# Substitutions in a nanobody against a mycobacterial secreted protein

The target is a secreted protein from Mycobacterium, possibly a single domain of it: MRSVRTLTTATLVAATAFGGLGAAATAGATTKEEVAVNGTFRATSIGDWAQRNDQYFEEPTVVQTWTISSTCDTFQECHGTVTSDLGWTAPLYMSDGQMWKVKHEVPNWERCEDGTAFTGQQTFYFYPVNEYGGYQLGSSTFAGKDKTVGPSGACGQNQWLDIAMPLRLDKLS

The starting nanobody, numbered sequentially along the chain, is: QLQLVESGGGLVQAGGSMRLSCAASRNTSDFIFGWHRQAPGKQRELVAKIGEKKIFYADSVKGRFTISRDNTKNTVYLQMNSLKVEDTAVYYCAALDKETAYEYWGQGTQVTVSS

Co-folded model of the target and the binder:
């Protein structure tokens, strides 16, 4: 006998107000300000653990200083801007309550053996983590991936180049 | 949070074999492991990596070295055969936590290959 059970977890947020005590901790509510990401960050794309097309292949580590400004319409929907000390600026967004994304183009990203260069489409995606890897809203530390993809047919190849690196963000200020 | 302790290094004659061990302090199913080495006066270089489904070897060791892991012992191994003098280095165990993008490094173990 097979039971297919949909795990419907009803998150019961019970906001019970108890009067009279000045030490009561506020239960469970997340403010939009707690979700937003703002400040200066060191962004590290860790080349030692990179992969090309899902195979380990060592890349140079890339360190950037990002200035991030964001605002949130809801706990699950935020938008903003990243400016990198490498000279690019791109939109930043989060639309699922957890994962932040930054997409931009990288001109002359990689070269073919004949010297021809092509543009990469780079996506950074990251979320706040504690030191144990659990999701931690408000953390000064983020983990994720730096993934850049070249066009199909570059260098006469049928598949596109995909370089993925682990990404770490550490808040500086 | 994760401690890595290497063992098994030492002095060996060229052509010999040696096995390095890297003991991890806890269950590491979410980690990628690697061995790196640094010879005197050189930059640290990758030797091998082992993930859940993937293994990588540097060209300089391919066919001579084998990386493996025993998840029941939380231990990663590097079997080194047909050792050459140029394999002389400090060997470091390293791990990447895929959940935090945090790197962990052992203290290193010296391997010396004499002619």
């Amino acid at each position: 006998m097979r039971s297919v059970r949909t795990l419907t977890t009803a998150t019961l947020v019970a906001a019970t107000a108890f009067g009279g005590l000045g030490a009561a901790a506020t239960a469970g509510a997340t403010t939009k300000e707690e979700v937003a990401v703002n400040g200066t960050f060191r962004a590290t794309s860790i080349g030692d653990w990179a992969q090309r097309n899902d195979q380990y292949f060592e890349e140079p580590t890339v360190v950037q200083t990002w200035t991030i400004s964001s605002t949130c319409d809801t706990f699950q929907e935020c938008h903003g801007t990243v400016t990198s000390d490498l000279g690019w600026t791109a939109p930043l967004y989060m639309s699922d309550g957890q994962m932040w994304k930054v997409k931009h183009e990288v001109p002359n990203w990689e070269r073919c053996e004949d010297g021809t260069a092509f543009t990469g489409q780079q996506t950074f995606y990251f979320y706040p983590v504690n030191e144990y890897g659990g999701y931690q809203l408000g953390s000064s530390t983020f983990a994720g991936k730096d993934k850049t993809v070249g066009p199909s047919g570059a260098c006469g190849q049928n598949q596109w180049l995909d370089i993925a690196m682990p990404l770490r963000l550490d808040k500086l200020s | 949070q994760l401690q890595l302790v290497e063992s098994g290094g030492g002095l060996v004659q060229a052509g010999g074999s040696m096995r390095l061990s890297c003991a991890a302090s806890r269950n590491t199913s979410d980690f990628i492991f690697g061995w790196h080495r640094q010879a005197p006066g050189k930059q640290r270089e990758l030797v091998a990596k082992i993930g859940e489904k993937k293994i990588f070897y540097a060209d300089s060791v391919k066919g001579r070295f084998t990386i493996s892991r025993d998840n029941t012992k939380n231990t990663v191994y590097l079997q080194m055969n047909s050792l050459k003098v140029e394999d002389t280095a400090v060997y470091y165990c390293a791990a990447l936590d895929k959940e935090t993008a945090y790197e962990y490094w052992g203290q290193g173990t010296q391997v010396t290959v004499s002619s």

All structures and binding effects described here are computed estimates that only experiments could confirm.

1. With A95L, predicted binding comes out far weaker than for the starting design. Ala95 lies in CDR3, the nanobody's third complementarity-determining region, and only grazes target Trp49. With leucine in its place, the nanobody cannot be placed on the target with confidence, so there are no new contacts to compare. One plausible reading is that the position has room for a methyl group, and that a larger, branched side chain disturbs the loop around it. The starting design remains the current lead.

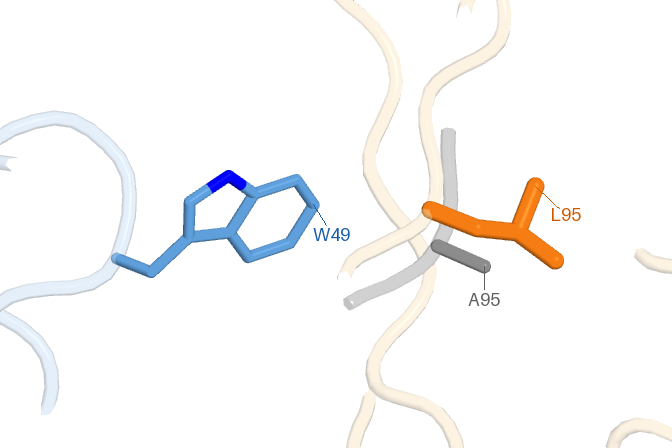
A95L beside target Trp49, with the old side chain in gray, the new one in orange and the target in blue. Only one of the repeated predictions is pictured each time, with dashes for its possible hydrogen bonds; the text follows the consensus of the predictions, so the two can differ.

2. The predicted outcome of I32M for engagement of the target is essentially no change. Ile32, in CDR1, rests against target Trp49 and Tyr56, and methionine reaches the same rings. Elsewhere, nanobody Ala94 and Glu103 lose their packing against target Trp49. These aromatic residues seem to accept either a branched or a flexible hydrophobic partner, with no net advantage for methionine. The current lead keeps Ile32.

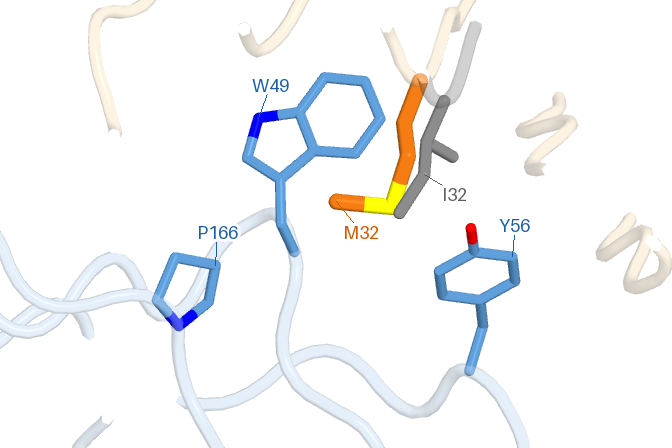
I32M with target Trp49, Tyr56 and Pro166.

3. Mutant D97N, assessed against the target, shows a gain in predicted affinity. Neither aspartate nor asparagine at this CDR3 position makes a lasting contact with the target, so the contacts do not explain the result. The substitution removes a negative charge while preserving size, which might help the loop's conformation or its approach to a site containing target Asp48, Asp54 and Glu58. D97N is carried forward in the current lead.

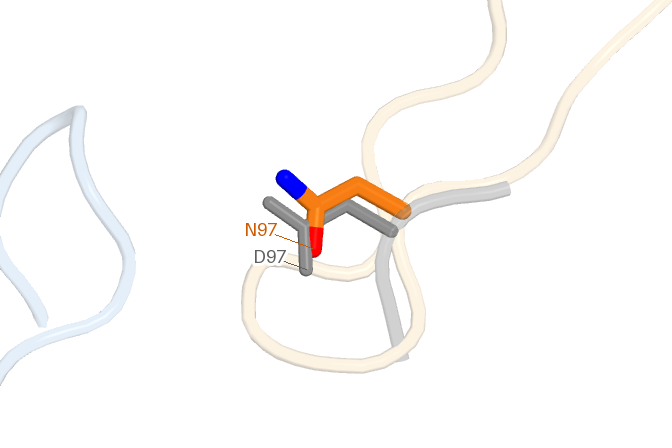
D97N, with no target residue near enough to be drawn.

4. With L96W, modelled binding is far weaker than for the current lead. Leu96, in CDR3, lies against target Trp49 and Pro166, whereas the tryptophan mutant yields no reliable model of the complex. A nonpolar side chain suits these partners chemically, so the likely difficulty is shape: the fused rings of tryptophan may be too large for the space. The substitution is dropped.

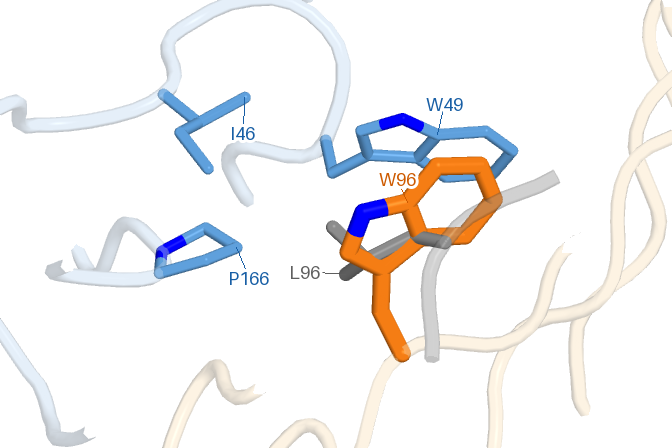
L96W with target Ile46, Trp49 and Pro166.

5. The computed effect of L96F on engagement of the target is an improvement. Phenylalanine keeps the contacts that leucine makes with target Trp49 and Pro166 and also reaches target Ile46. In CDR2, nanobody Lys49 gains a salt bridge with target Glu58. Set beside the tryptophan result, this suggests a hydrophobic space of limited size, which a single ring fills more completely than leucine without crowding it. The current lead now carries D97N and L96F.

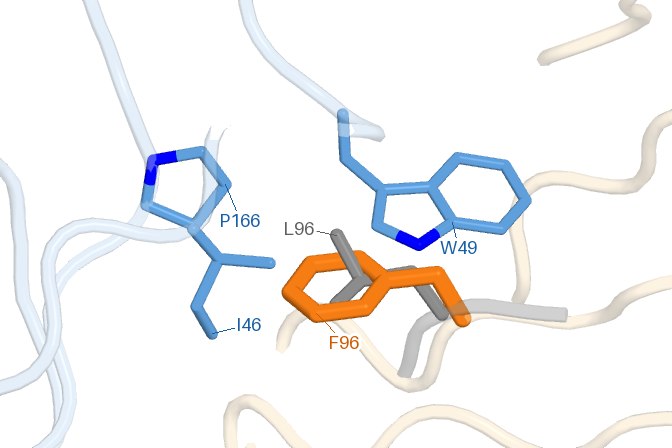
L96F with target Ile46, Trp49 and Pro166.

6. The mutant combining F33L, K54R and F96Y shows a large loss in predicted affinity. In the current lead, Phe33 of CDR1 just brushes target Trp49, and Phe96 of CDR3 sits among target Ile46, Trp49 and Pro166. Lys54 of CDR2 hydrogen-bonds to target Gln51 and the backbone of target Asp54, and lies against target Tyr56. The mutant has no dependable binding arrangement. Leucine removes a ring, arginine changes the hydrogen-bonding geometry, and tyrosine brings a hydroxyl to a nonpolar patch. Any of these could be responsible, and none is kept.

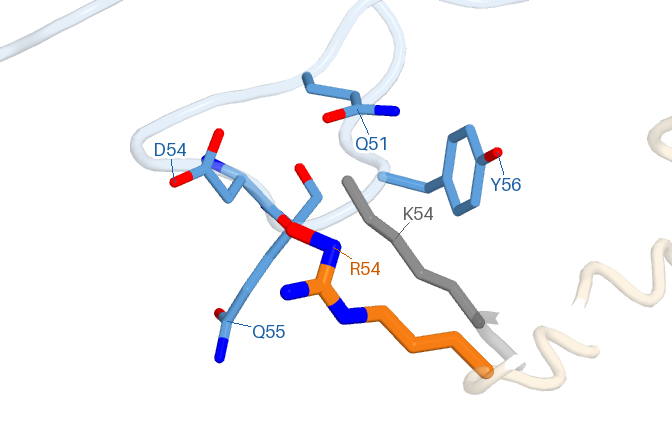
K54R with target Gln51, Asp54, Gln55 and Tyr56.

7. With E103I, binding is predicted to be much weaker than for the current lead. Glu103, in CDR3, sits close to the like charge of target Asp48, but it also hydrogen-bonds to target Trp49 and packs against it. Isoleucine removes the charge, yet the complex can no longer be modelled with confidence. Its side chain cannot form a hydrogen bond, and that loss may outweigh any relief from repulsion. The current lead is unchanged.

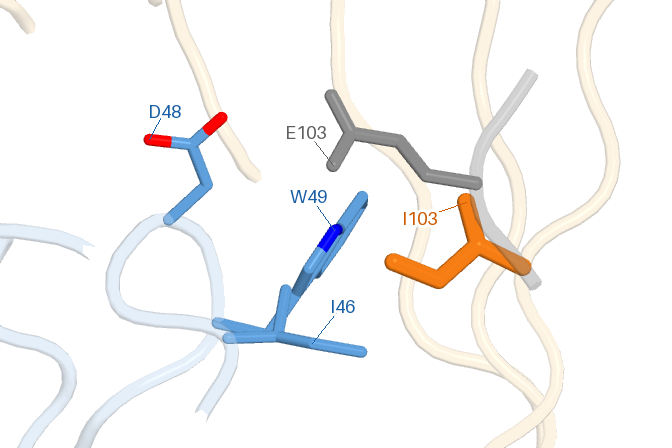
E103I with target Ile46, Asp48 and Trp49.

8. The modelled outcome of A94V for engagement of the target is a loss. Ala94, at the start of CDR3, contacts target Trp49. Valine does so too, but nanobody Glu103 no longer packs against that ring. The extra methyl groups probably crowd a fit that is already close, preserving one contact at the expense of its neighbor. Ala94 stays.

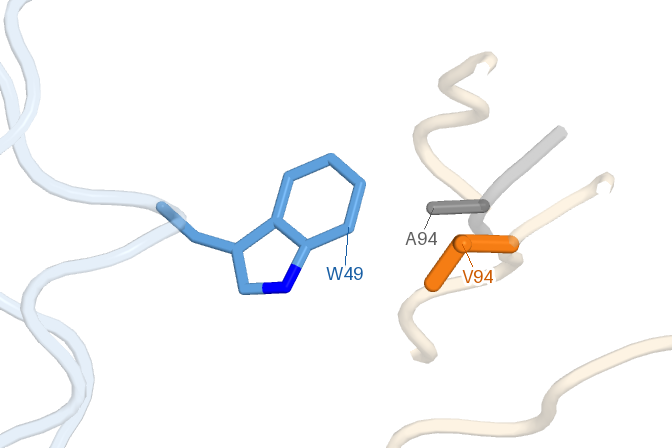
A94V beside target Trp49.

9. Mutant I55T has about the same predicted affinity as the current lead. Ile55, in CDR2, has no persistent contact with the target, and threonine makes only a glancing one with target Tyr56. Although the adjacent nanobody residues Lys54 and Phe56 belong to the interface, this side chain seems to contribute little, which would explain why a smaller, polar replacement is tolerated. The substitution is not adopted.

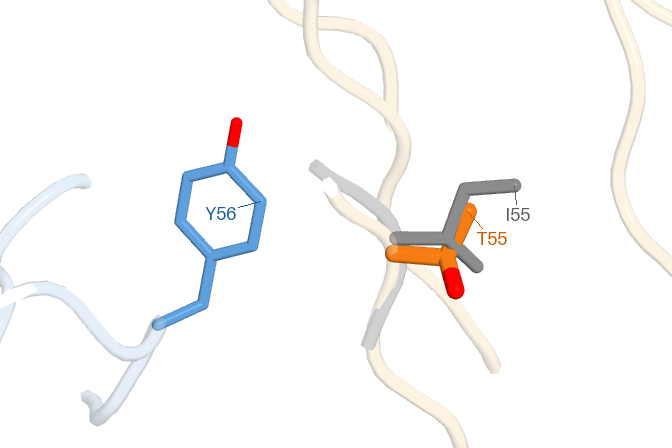
I55T beside target Tyr56.

10. With F33I, computed binding comes out far weaker than for the current lead. The marginal contact between nanobody Phe33 and target Trp49 disappears, as does the salt bridge from nanobody Lys49 to target Glu58. So slight a direct contact hardly accounts for so large a loss. More likely, the phenyl ring supports the surrounding loops and positions other residues for binding. This would also fit mutant 6, which has an aliphatic side chain here. Phe33 is retained.

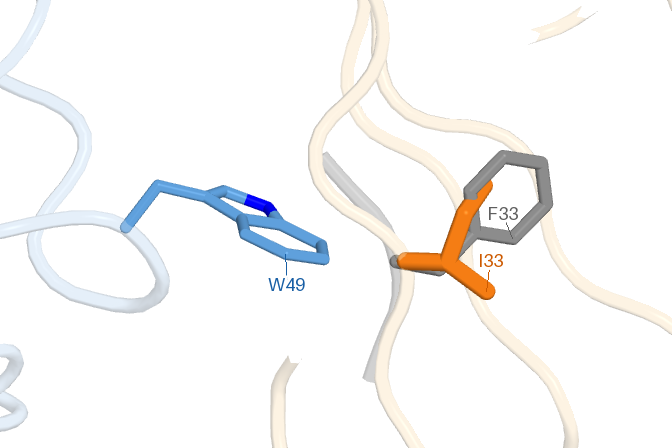
F33I beside target Trp49.

11. The predicted outcome of K49R, F96M and A101F together is a large loss of engagement. Nanobody Arg49 keeps lysine's hydrogen bond to the backbone of target Asp48 and its packing with target Trp49 and Tyr56, but lacks the salt bridge to target Glu58. Nanobody Met96 still meets target Trp49 and Pro166 but misses Ile46. In CDR3, Ala101 rests on target Arg168, whereas Phe101 lies against target Lys145, Met165 and Pro166 and forms a backbone hydrogen bond to Arg168. The whole nanobody shifts: its Tyr102 reaches target Gly133, its framework Leu46 leaves target Glu58, and its Lys54 loses the hydrogen bonds to target Gln51 and Asp54. The new CDR3 contacts apparently fail to repay these losses, though no single substitution can be blamed. All are discarded.

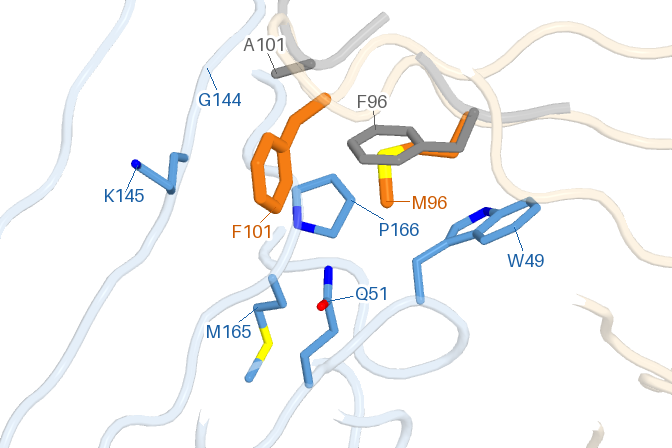
A101F and F96M, with the old nanobody laid onto the new pose, near target Trp49, Lys145, Met165 and Pro166.

12. The mutant carrying K54W, E99N and A101Y shows a steep fall in computed affinity. Nanobody Trp54 lies against target Gln55 and Tyr56 but lacks lysine's hydrogen bonds to target Gln51 and Asp54. In CDR3, Asn99 gives up the faint contacts of Glu99 around target Tyr127 and Gly133, while Tyr101 exchanges alanine's contact with target Arg168 for Gly144, Lys145, Met165 and Pro166. The nanobody again moves, bringing its Tyr102 against target Val129, Tyr132 and Gly133. Its Ile32 parts from target Tyr56, and its Leu46 and Lys49 lose their hold on target Glu58. Both shifted mutants have an aromatic residue at position 101, which hints that bulk there displaces the nanobody, but neither isolates the effect. The current lead stands.

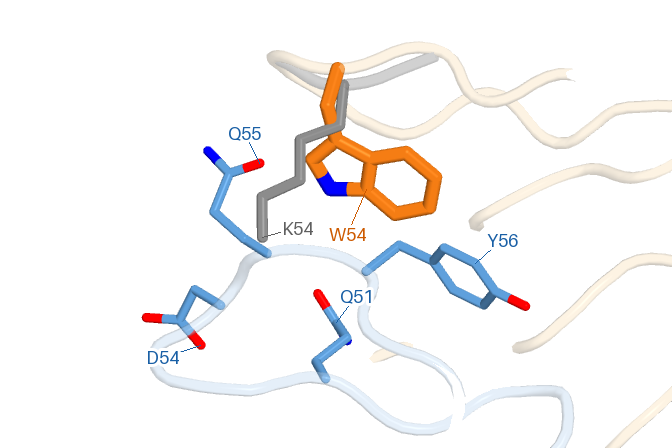
K54W, with the old nanobody laid onto the new pose, near target Gln51, Asp54, Gln55 and Tyr56.

13. With T28V, Y102E and E103T, predicted binding comes out stronger than for the current lead. Position 28, in CDR1, has no stable target contact before or after. In CDR3, Tyr102 hydrogen-bonds to target Arg168 and packs against it, whereas Glu102 only skims it, with no salt bridge despite the opposite charges. Nanobody Thr103 preserves both the hydrogen bond and the packing with target Trp49 while removing the negative charge beside target Asp48. This is an attractive explanation, since isoleucine, also neutral but lacking a hydroxyl, fares poorly in mutant 7. The substitutions arrive together, however, so the gain cannot be assigned to any one of them. All three join D97N and L96F in the current lead.

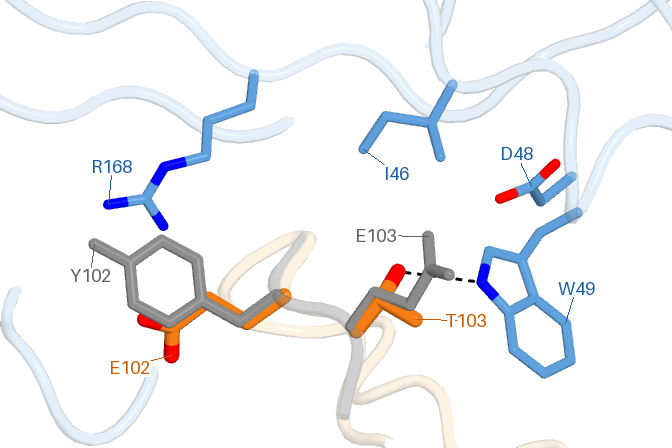
E103T and Y102E with target Ile46, Asp48, Trp49 and Arg168.

14. The expected result of F33S, F96Y and E99D for engagement of the target is a large loss. Nanobody Ser33, like phenylalanine, scarcely meets target Trp49, and nanobody Asp99 keeps glutamate's contact with target Gly133. Nanobody Tyr96 holds target Trp49 and Pro166 but loses Ile46. Nanobody Thr100 and Ala101 gain contacts with target Tyr132 and Ala143, respectively, while the salt bridge from nanobody Lys49 to target Glu58 breaks. That bridge also breaks with F33I alone, making the missing ring at position 33 a reasonable suspect, although the other substitutions may contribute. None is carried forward.

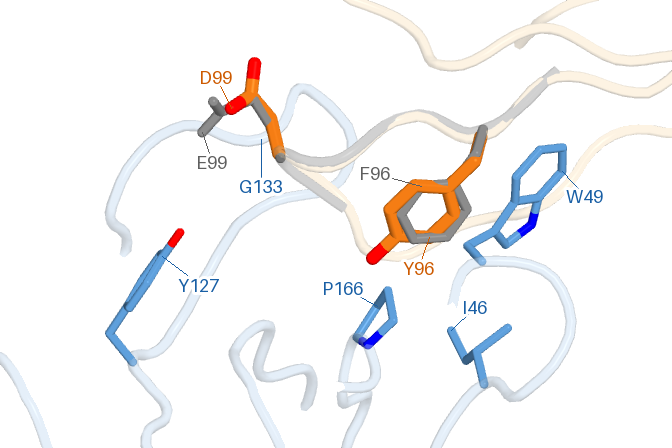
F96Y and E99D with target Ile46, Trp49, Tyr127, Gly133 and Pro166.

15. Mutant A101Q, set against the current lead, shows a loss in predicted affinity. Nanobody Ala101 rests on target Arg168. Glutamine instead contacts target Ala143 and Pro166 and hydrogen-bonds to the backbone of target Gly144, while nanobody Thr100 gains a contact with target Tyr132. The contacts alone do not explain the loss. Leaving Arg168, or confining a longer side chain in this space, may cost more than the new interactions return, as may also be true of the aromatic replacements here. Ala101 is kept.

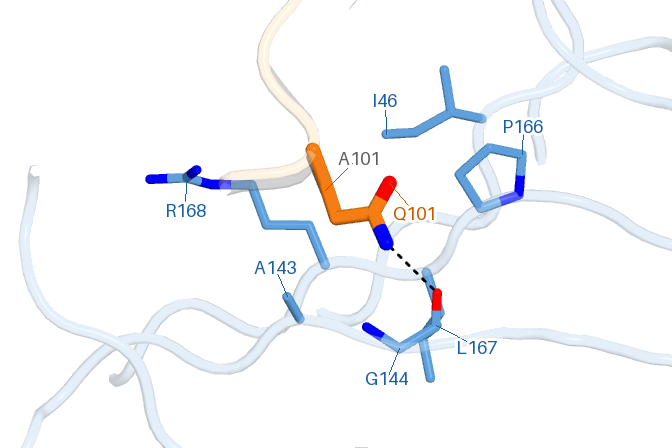
A101Q with target Ala143, Gly144, Pro166 and Arg168.

The best design overall is mutant 13, which carries T28V, L96F, D97N, Y102E and E103T. Its interface is modelled with confidence, and it is predicted to bind far better than the starting nanobody.

Its sequence is: QLQLVESGGGLVQAGGSMRLSCAASRNVSDFIFGWHRQAPGKQRELVAKIGEKKIFYADSVKGRFTISRDNTKNTVYLQMNSLKVEDTAVYYCAAFNKETAETYWGQGTQVTVSS

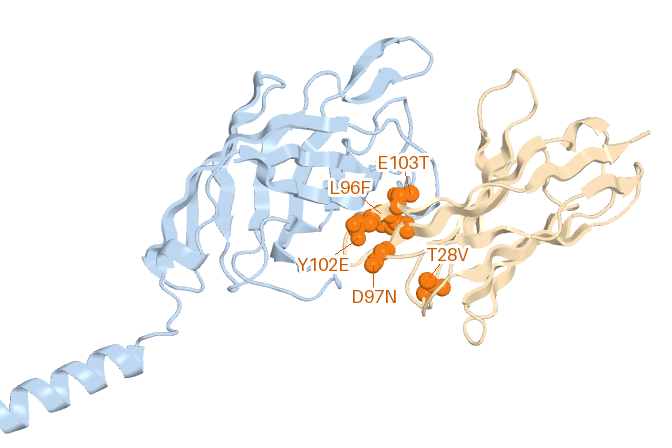
The final complex, with the target in pale blue, the nanobody in pale orange and the side chains that differ from the start as orange spheres.

The predictions favor a binder that fits closely around target Trp49 and Tyr56. Nanobody Ile32 and Lys49 touch both rings; its Ala94, Phe96 and Thr103 gather around the tryptophan, and its Gly51, Lys54 and Phe56 around the tyrosine. Position 32 accepts either isoleucine or methionine, but size matters more in CDR3. Alanine is preferred at 94 and 95, and phenylalanine, which also reaches target Ile46 and Pro166, is the best residue tried at 96. Position 103 appears to need a hydrogen-bonding partner for target Trp49, perhaps best an uncharged one given the nearby Asp48.

Around this center, the favored design keeps a set of polar contacts. Nanobody Lys49 and framework His36 engage target Glu58, nanobody Lys54 bonds to target Gln51 and Asp54, and the backbone of nanobody Thr100 bonds to target Arg168, against which the small Ala101 rests. The predictions also favor Phe33 and Asn97 in the nanobody, although these make little or no contact with the target. They weigh against removing the ring at 33, adding bulk at 94, 95 or 101, placing tryptophan at 96 or isoleucine at 103, and gaining CDR3 contacts at the expense of the polar contacts made by CDR2.